Engineer: A lysine near the end of a helix, met by acidic antibody side chains, marks this site on a Pseudomonas GCN5-related N-acetyltransferase.

The target sequence is: MFTHRPLEEKDVPLICELPQNADELFYMFPGATYPLTASQLGQALETRHDSTVIEMDGEVVGFANFSQCKFRGRCSLGNVIIAPKARSRGVGRFMITTMMGIAFDKHEATEMVASCYNHNVPGLLFYPRMGFRPFHIEEKRDKRGERVALIHLRLSGIDAEENMQDTQE

The starting antibody Fv is: VH: EVQLVQSGAEVKKPGSSVKVSCKASGGRFSRYTISWVRQAPGQGLEWMGGITRYQGTTNYAQKFQGRVTITADESTSTAYMELSSLRSEDTAVYYCARGGFYMITYLESWGQGTLVTVSS VL: NFMLTQPHSVSESPGKTVTISCTRSSGGNIGDYLYWYQQRPGSAPTTVIQRYNQRASGVPDRFSGSIDSSSNSASLTISGLKTEDEADYYCQSYDESLNVIVFGGGTKLTVL

The two are predicted to dock like this:
């Protein structure tokens, strides 16, 4: 059973253990250095909005927030990570629909944005299933200085309602 | 505009259960959250719990945890609230109300209310 | 979870202005989830204010809402009071930690 709640201080060490390697950490938090420390995460959280913890049977298995969130504007997903043991069990869908409720109901957002690096194949396949559509590609550099593409995807409130109806079967 | 029509008044004995219905019309029932709120005579509003239709989750106020069950039936566009182990203190008007699309954070459209009287 | 405190009653003369307060106890900020409801005797509540300051459809512009972060409180202000404004008024917020709705105790407005 999945639940969600705001981040609490006690969660920080648990969230730091969710990325299993440098690549996962780069997708979650490209400014950090593996392994993720409580200091690194805590410092980043000072500028984040709506830091949200996902629990499965009372255990922390997921985390997300917004890097930007403007009332009646755009909310940008960030710091998205799911525990390995919870992957492919619907946690991703639960987490994103939770963040959609915060964006569209709490902030009255007109759209949500997610960003995926080109090598993050699971992310690039996941967000379109949730109704996000690519709209911009930005050149970035990885930790080794090599070129990577950052694909930006967006979801409007109207499109979110329409796409979520596909589960009625 | 969504309209919420509730079942009629009921008189119940202590120790029994009551199940109040809330039928939605004029909108897509599966898209909106539904909450149940009660009001004892002369008292304020008390949120009992709610159901998110999209995520299929239920949340209950701690006071009612273990006694209240909230369900929904898509085929009839009807939500239900069942309260068990009734006591005289459960005498109240029970309202259903439509909330936000994704989250149970506010209430917008209210049903007409259902009086439940618990007496020996 | 937190509590929302309202005065038990307020009264004022027709044509005047009244303000009803709603104060959140410790444990968080009032600002992001704040709603006001009106309830006349024998009737279901109706929404007056959404998002602390947005009037619901059909609500006269003499109803307004505001927030004061320094006192962790919200206010419903009704100007140009009319006798039909006599009702009970409830504020409501949301506890994000428990995912539950919280109501204030209610305020009876009497228009004398």

Analyst: That is target Lys106, which faces VL, while VH lies along the same helix from Phe94 to Asp105. All structures and outcomes here are computed, and none comes from an assay. Numbering is sequential along each chain, and antibody residues carry a VH or VL label.

Engineer: Would VH Tyr54→Gly with VH Thr57→Ala be worth keeping?

Analyst: No, predicted binding declines sharply from the start. In CDR-H2, VH Tyr54 hydrogen-bonds to target Arg93 and rests against Thr97 and Met164, while VH Thr57 only grazes Phe94. The mutant has no reliable pose. Losing the large side chain or loosening the loop may be responsible, but neither mutation is isolated.

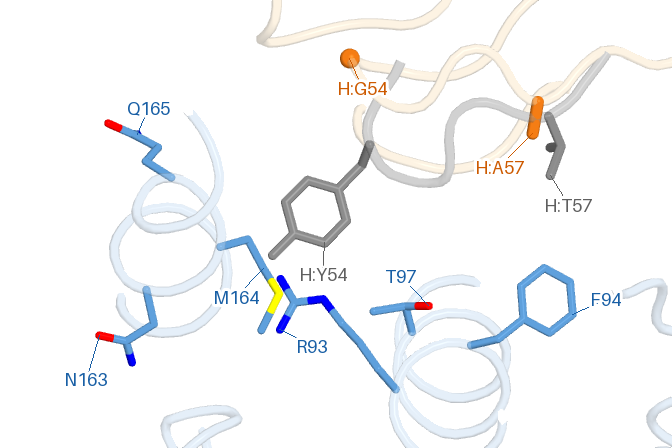
VH Tyr54→Gly and Thr57→Ala laid onto the earlier pose near target Arg93, Phe94 and Thr97, with old side chains gray, new ones orange and target residues blue. Dashes in these pictures mark polar contacts in a single prediction; a bond that most other predictions lack is treated as absent in the text.

Engineer: Is VH Tyr54→Met with VH Met103→His beneficial, detrimental or neutral?

Analyst: Neutral in the prediction, so the start stays. VH Met54 only brushes target Arg93 and Thr97. In CDR-H3, VH Met103 lies against Gly101 and Ile102 and bonds to Asp105 through its backbone; histidine instead touches Thr98 and Gly101 and bonds to the Thr98 backbone. Both changes may be tolerated, or they may offset each other.

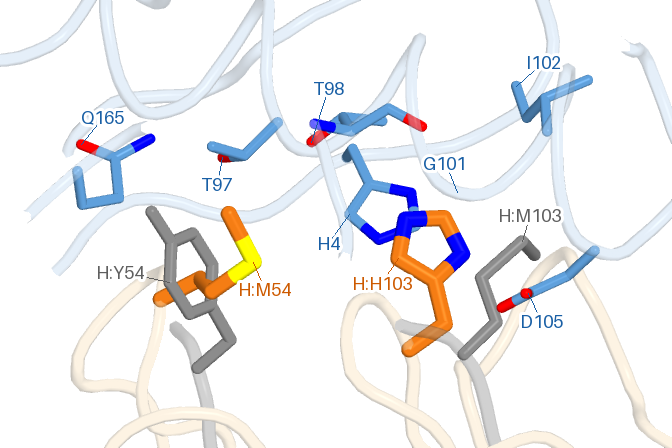
VH Met103→His and Tyr54→Met with target Thr97, Thr98, Gly101 and Ile102.

Engineer: Does VL Asp32→Arg with VL Ser97→Asp cost us anything?

Analyst: Yes, predicted binding weakens. VL Asp32 in CDR-L1 forms a salt bridge with target Lys106, whereas arginine leans on Phe71. VL position 97 hardly reaches the target in either form. Reversing the charge beside the lysine is the likelier cause.

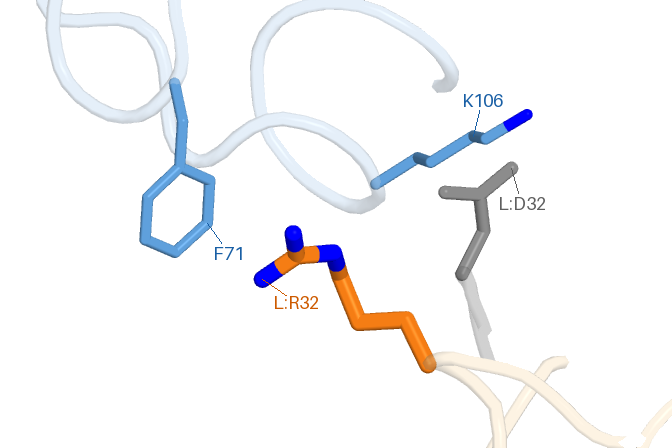
VL Asp32→Arg with target Phe71 and Lys106.

Engineer: Describe the change in affinity from VH Tyr102→Lys with VL Asn99→Val.

Analyst: Predicted affinity falls steeply, and no dependable pose emerges. VH Tyr102 covers target Met100, Gly101, Phe104 and Asp105, a helix surface that probably suits a ring better than a flexible, charged chain. VL Asn99 bonds to the backbone of target His4, which a valine side chain cannot do. Either loss could matter.

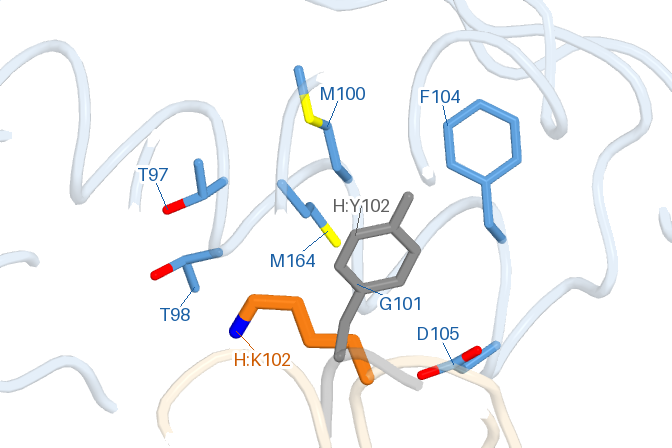
VH Tyr102→Lys with target Met100, Gly101, Phe104 and Asp105.

Engineer: Does VL Glu96→Tyr with VL Ser97→Ile lose or gain affinity against the best design so far?

Analyst: It is predicted to lose a great deal. VL Glu96 in CDR-L3 touches target Pro6 and pairs with Lys106, although it sits near the like-charged Asp50. Tyrosine cannot form that salt bridge, and isoleucine adds bulk at the rim. With no trustworthy pose, these remain possible causes only.

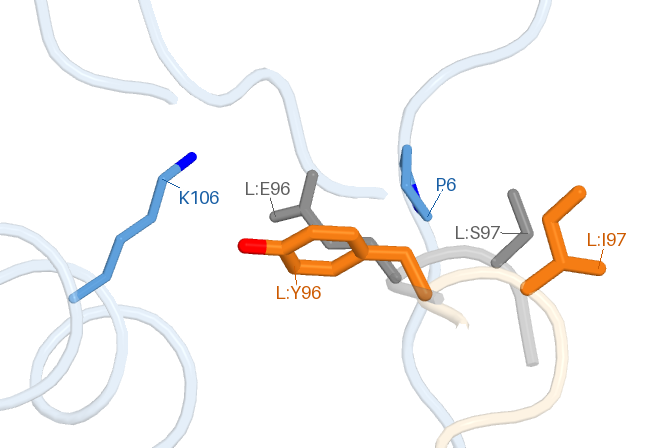
VL Glu96→Tyr and Ser97→Ile with target Pro6 and Lys106.

Engineer: Does VH Gln55→Lys improve recognition of the target?

Analyst: No, modelled recognition worsens greatly. This CDR-H2 glutamine lies against target Phe94 and Thr97, hydrogen-bonding to Thr97, Thr98 and the Phe94 backbone. The mutant cannot be placed with confidence, but a charge is plausibly costly so close against the helix.

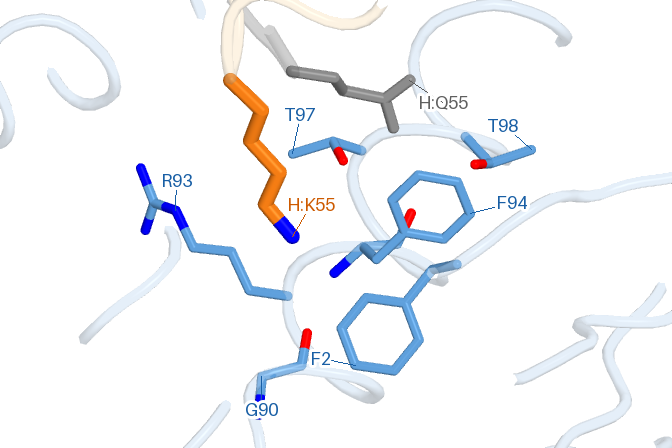
VH Gln55→Lys laid onto the earlier pose near target Phe94, Thr97 and Thr98.

Engineer: Would VL Tyr33→Phe be worth adopting?

Analyst: Not especially; predicted binding barely changes, and tyrosine stays. Either ring in CDR-L1 rests against target Lys106, which suggests the hydroxyl adds little.

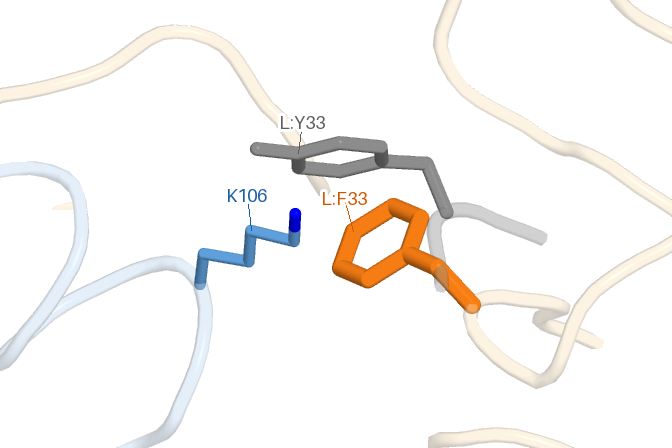
VL Tyr33→Phe with target Lys106.

Engineer: Choose a label for VH Met103→Gln with VL Ser97→Asp.

Analyst: Strongly detrimental, as computed, with no settled pose. Glutamine puts an amide where methionine meets target Gly101 and Ile102. Polarity alone is an incomplete explanation, since histidine is tolerated there in another pairing. The VL aspartate also appears in an earlier weakened mutant and may contribute.

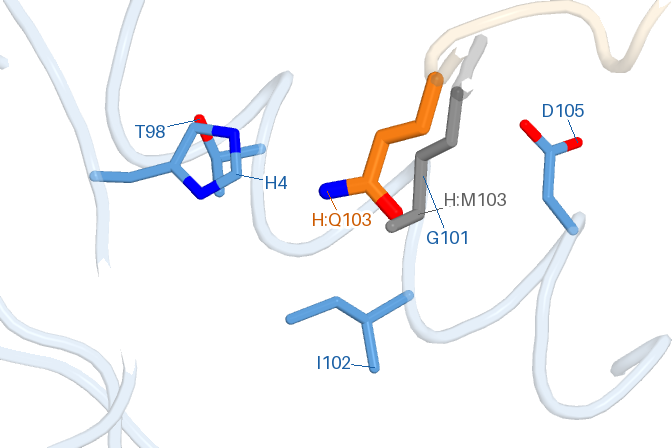
VH Met103→Gln with target Thr98, Gly101, Ile102 and Asp105.

Engineer: Is there a binding cost to VH Phe101→Arg with VH Met103→Leu?

Analyst: No, it gains predicted binding and becomes the best design so far. VH Phe101 merely touches target Glu161; arginine makes a salt bridge with it, contacts Asp105 and Met164, and bonds to Asp105 through its backbone. VH Leu103 keeps Gly101 and reaches His4, giving up Ile102 and the Asp105 bond. In CDR-H1, VH Arg31 and VH Tyr32 gain hydrogen bonds to Met164 and Glu161, respectively. A positive charge plausibly suits this acidic patch, though the gain belongs to the pair.

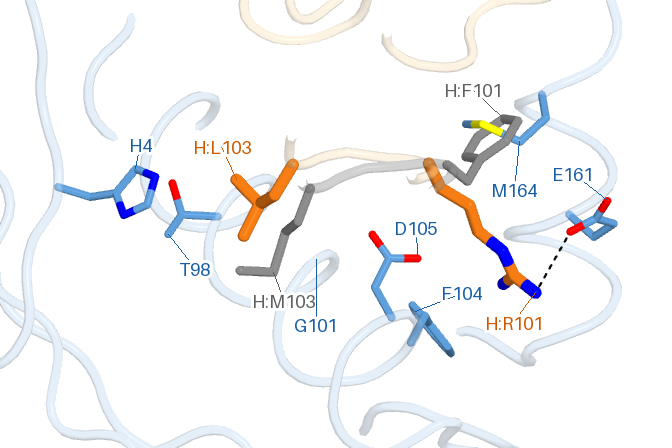
VH Phe101→Arg and Met103→Leu with target His4, Gly101, Asp105 and Glu161.

Engineer: From that design, how does affinity change with VH Arg31→Phe and VH Leu103→Ile?

Analyst: Predicted affinity falls. VH Arg31 lies against target Met164, their backbones hydrogen-bonded, whereas phenylalanine finds no lasting contact. Isoleucine trades His4 for Ile102 and a backbone bond to Asp105. New contacts with Glu161 appear elsewhere, but apparently do not make up for the losses.

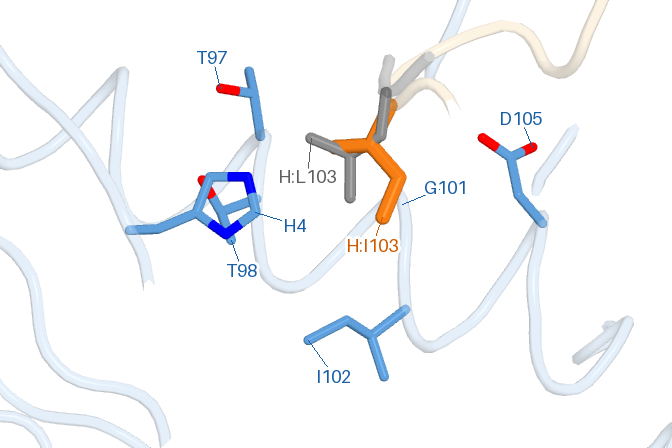
VH Leu103→Ile with target His4, Gly101, Ile102 and Asp105.

Engineer: Does VH Tyr54→Phe with VH Tyr102→Phe lose or gain affinity?

Analyst: Neither, by prediction, so both tyrosines stay. VH Phe54 loses target Arg93 but keeps Met164. VH Phe102 still covers Met100 and Gly101 and keeps its backbone bond to Asp105. The recently gained CDR-H1 hydrogen bonds disappear, while salt bridges form from VH Arg31 to Glu161 and VH Arg101 to Asp105. The hydroxyls seem dispensable in this setting.

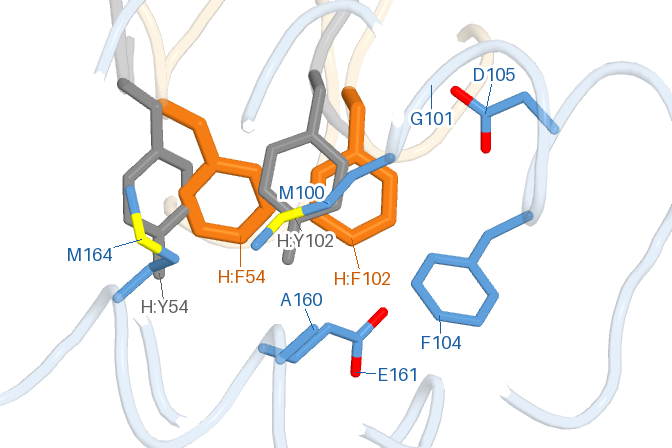
VH Tyr102→Phe and Tyr54→Phe with target Met100, Gly101, Phe104 and Met164.

Engineer: Does VH Thr105→Tyr with VH Tyr106→Arg improve recognition?

Analyst: Yes, predicted recognition improves, and both are carried forward. The old CDR-H3 residues only skim target Asp105. Now VH Tyr105 spreads over Ile102, Asp105 and Lys106, while VH Arg106 touches Asp105 and bonds to its backbone. Fuller coverage of the helix end probably helps, although the pose also shifts and the two contributions cannot be separated.

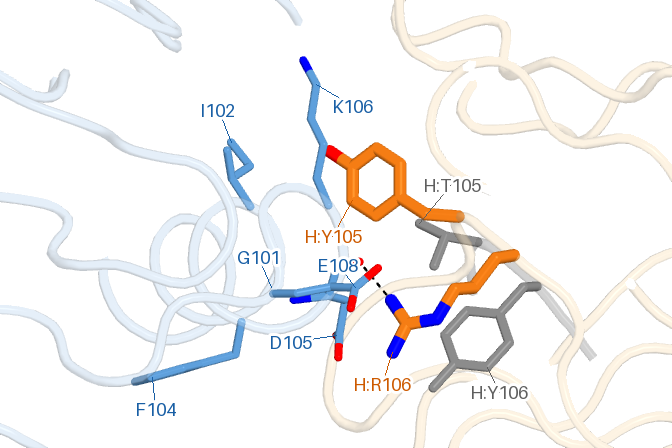
VH Thr105→Tyr and Tyr106→Arg with target Ile102, Asp105 and Lys106.

Engineer: Would VH Gln55→Leu be worth keeping?

Analyst: Yes, predicted binding improves, making this the best design so far. Leucine gives up glutamine's hydrogen bonds to target Phe94, Thr97 and Thr98 and settles against Phe94 and Thr97. Those bonds may barely repay the cost of stripping water from an amide, whereas leucine suits an aromatic ring and a threonine methyl group. That also fits lysine's poor result here.

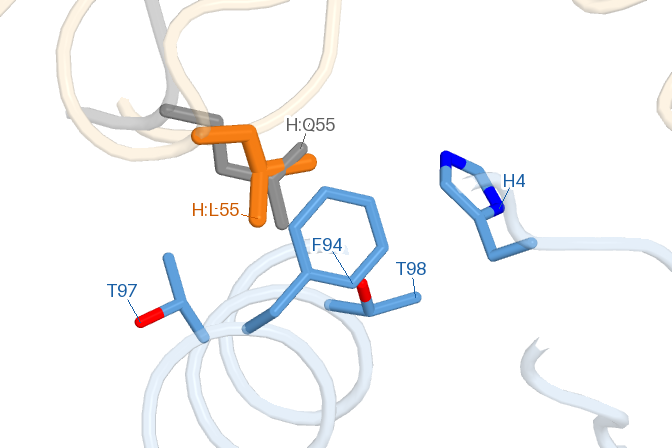
VH Gln55→Leu with target Phe94, Thr97 and Thr98.

Engineer: How would you label VH Leu55→Trp with VH Gly100→Ala?

Analyst: Severely detrimental to predicted binding. Tryptophan keeps target Phe94 but exchanges Thr97 for Arg93. Alanine presses on Asp105, which glycine scarcely reaches. The pose moves, with VH Leu103 losing Thr98 and VH Arg106 no longer resting against Asp105. Added bulk at either position may unseat the loops.

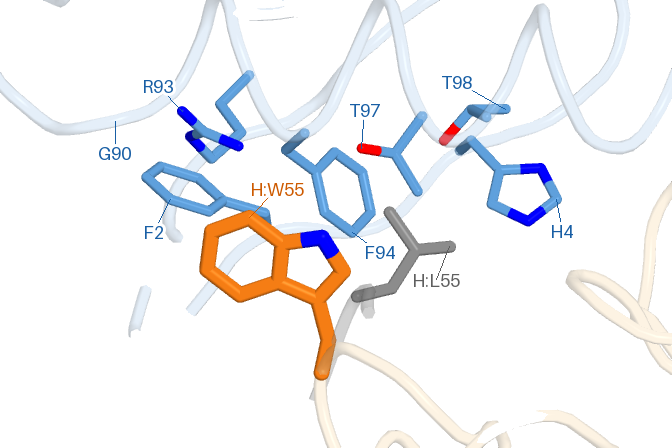
VH Leu55→Trp with target Arg93, Phe94 and Thr97.

Engineer: Does VH Tyr102→Phe with VH Leu103→Thr cost any binding?

Analyst: Yes, much of the predicted binding is lost, and the pose shifts. VH Leu103 spans target His4, Thr98 and Gly101; threonine keeps only Gly101 of these, though it adds a hydrogen bond to Asp105. VH Phe102 loses Thr97, Met100 and the bond tyrosine now makes to the Ala160 backbone. Phenylalanine's earlier tolerance points toward threonine as the cause, but the surroundings have changed.

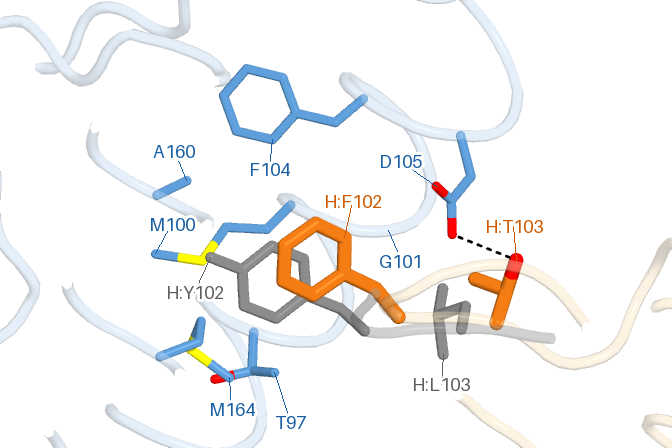
VH Tyr102→Phe and Leu103→Thr with target Gly101, Phe104, Asp105 and Ala160.

Engineer: What happens to affinity with VH Tyr102→Phe and VH Leu103→Ser?

Analyst: Predicted affinity drops sharply. Serine bonds to target Asp105 but abandons leucine's contacts with His4, Thr98 and Gly101. VH Phe102 leaves Thr97 and Gly101, and touches Ala160 without the hydrogen bond. A small polar side chain seems a poor exchange for leucine's bulk, although the ring mutation may share responsibility.

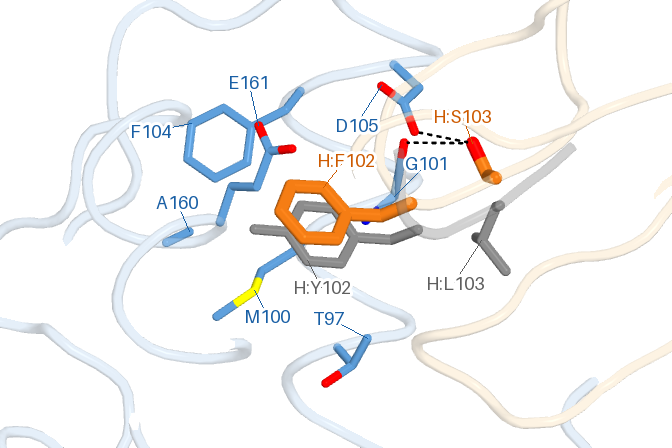
VH Tyr102→Phe and Leu103→Ser with target Met100, Phe104, Asp105 and Ala160.

Engineer: Which design is best overall?

Analyst: The one carrying VH Gln55→Leu, Phe101→Arg, Met103→Leu, Thr105→Tyr and Tyr106→Arg, with VL unchanged. Its predicted binding is far better than the start's, and its interface is modelled with confidence.

Its sequence is: VH: EVQLVQSGAEVKKPGSSVKVSCKASGGRFSRYTISWVRQAPGQGLEWMGGITRYLGTTNYAQKFQGRVTITADESTSTAYMELSSLRSEDTAVYYCARGGRYLIYRLESWGQGTLVTVSS VL: NFMLTQPHSVSESPGKTVTISCTRSSGGNIGDYLYWYQQRPGSAPTTVIQRYNQRASGVPDRFSGSIDSSSNSASLTISGLKTEDEADYYCQSYDESLNVIVFGGGTKLTVL

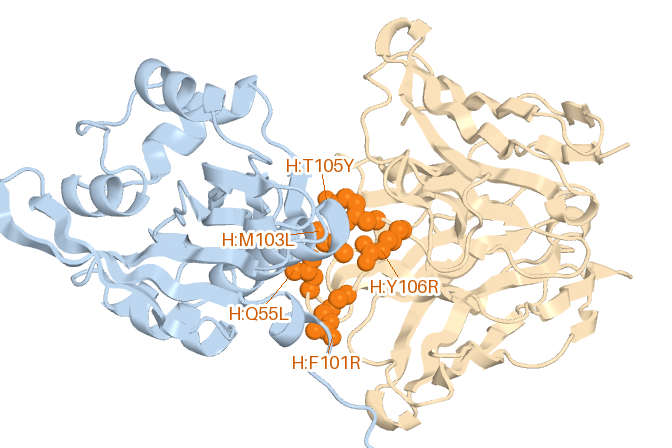
The whole final complex, with the target pale blue, the binder pale orange and side chains that differ from the start as orange spheres.

Engineer: What does this target want from a binder?

Analyst: The predictions favor a CDR-H3 that closes around target Asp105, with backbone hydrogen bonds from VH positions 101 to 103. They favor arginine at VH 101 near Glu161, an aromatic ring at VH 102 over Met100 and Gly101, and leucine at VH 103 reaching His4 and Thr98. Tyrosine at VH 105 and arginine at VH 106 cover the helix end. These preferences rest on paired mutations; the one isolated gain is leucine at VH 55, against Phe94 and Thr97.

Around target Lys106, they favor keeping acidic residues at VL 32 and VL 96, with either tyrosine or phenylalanine at VL 33. They disfavor lysine at VH 55 and, less certainly because the mutations come in pairs, glycine at VH 54, extra bulk at VH 55 and VH 100, lysine at VH 102, and small polar residues at VH 103.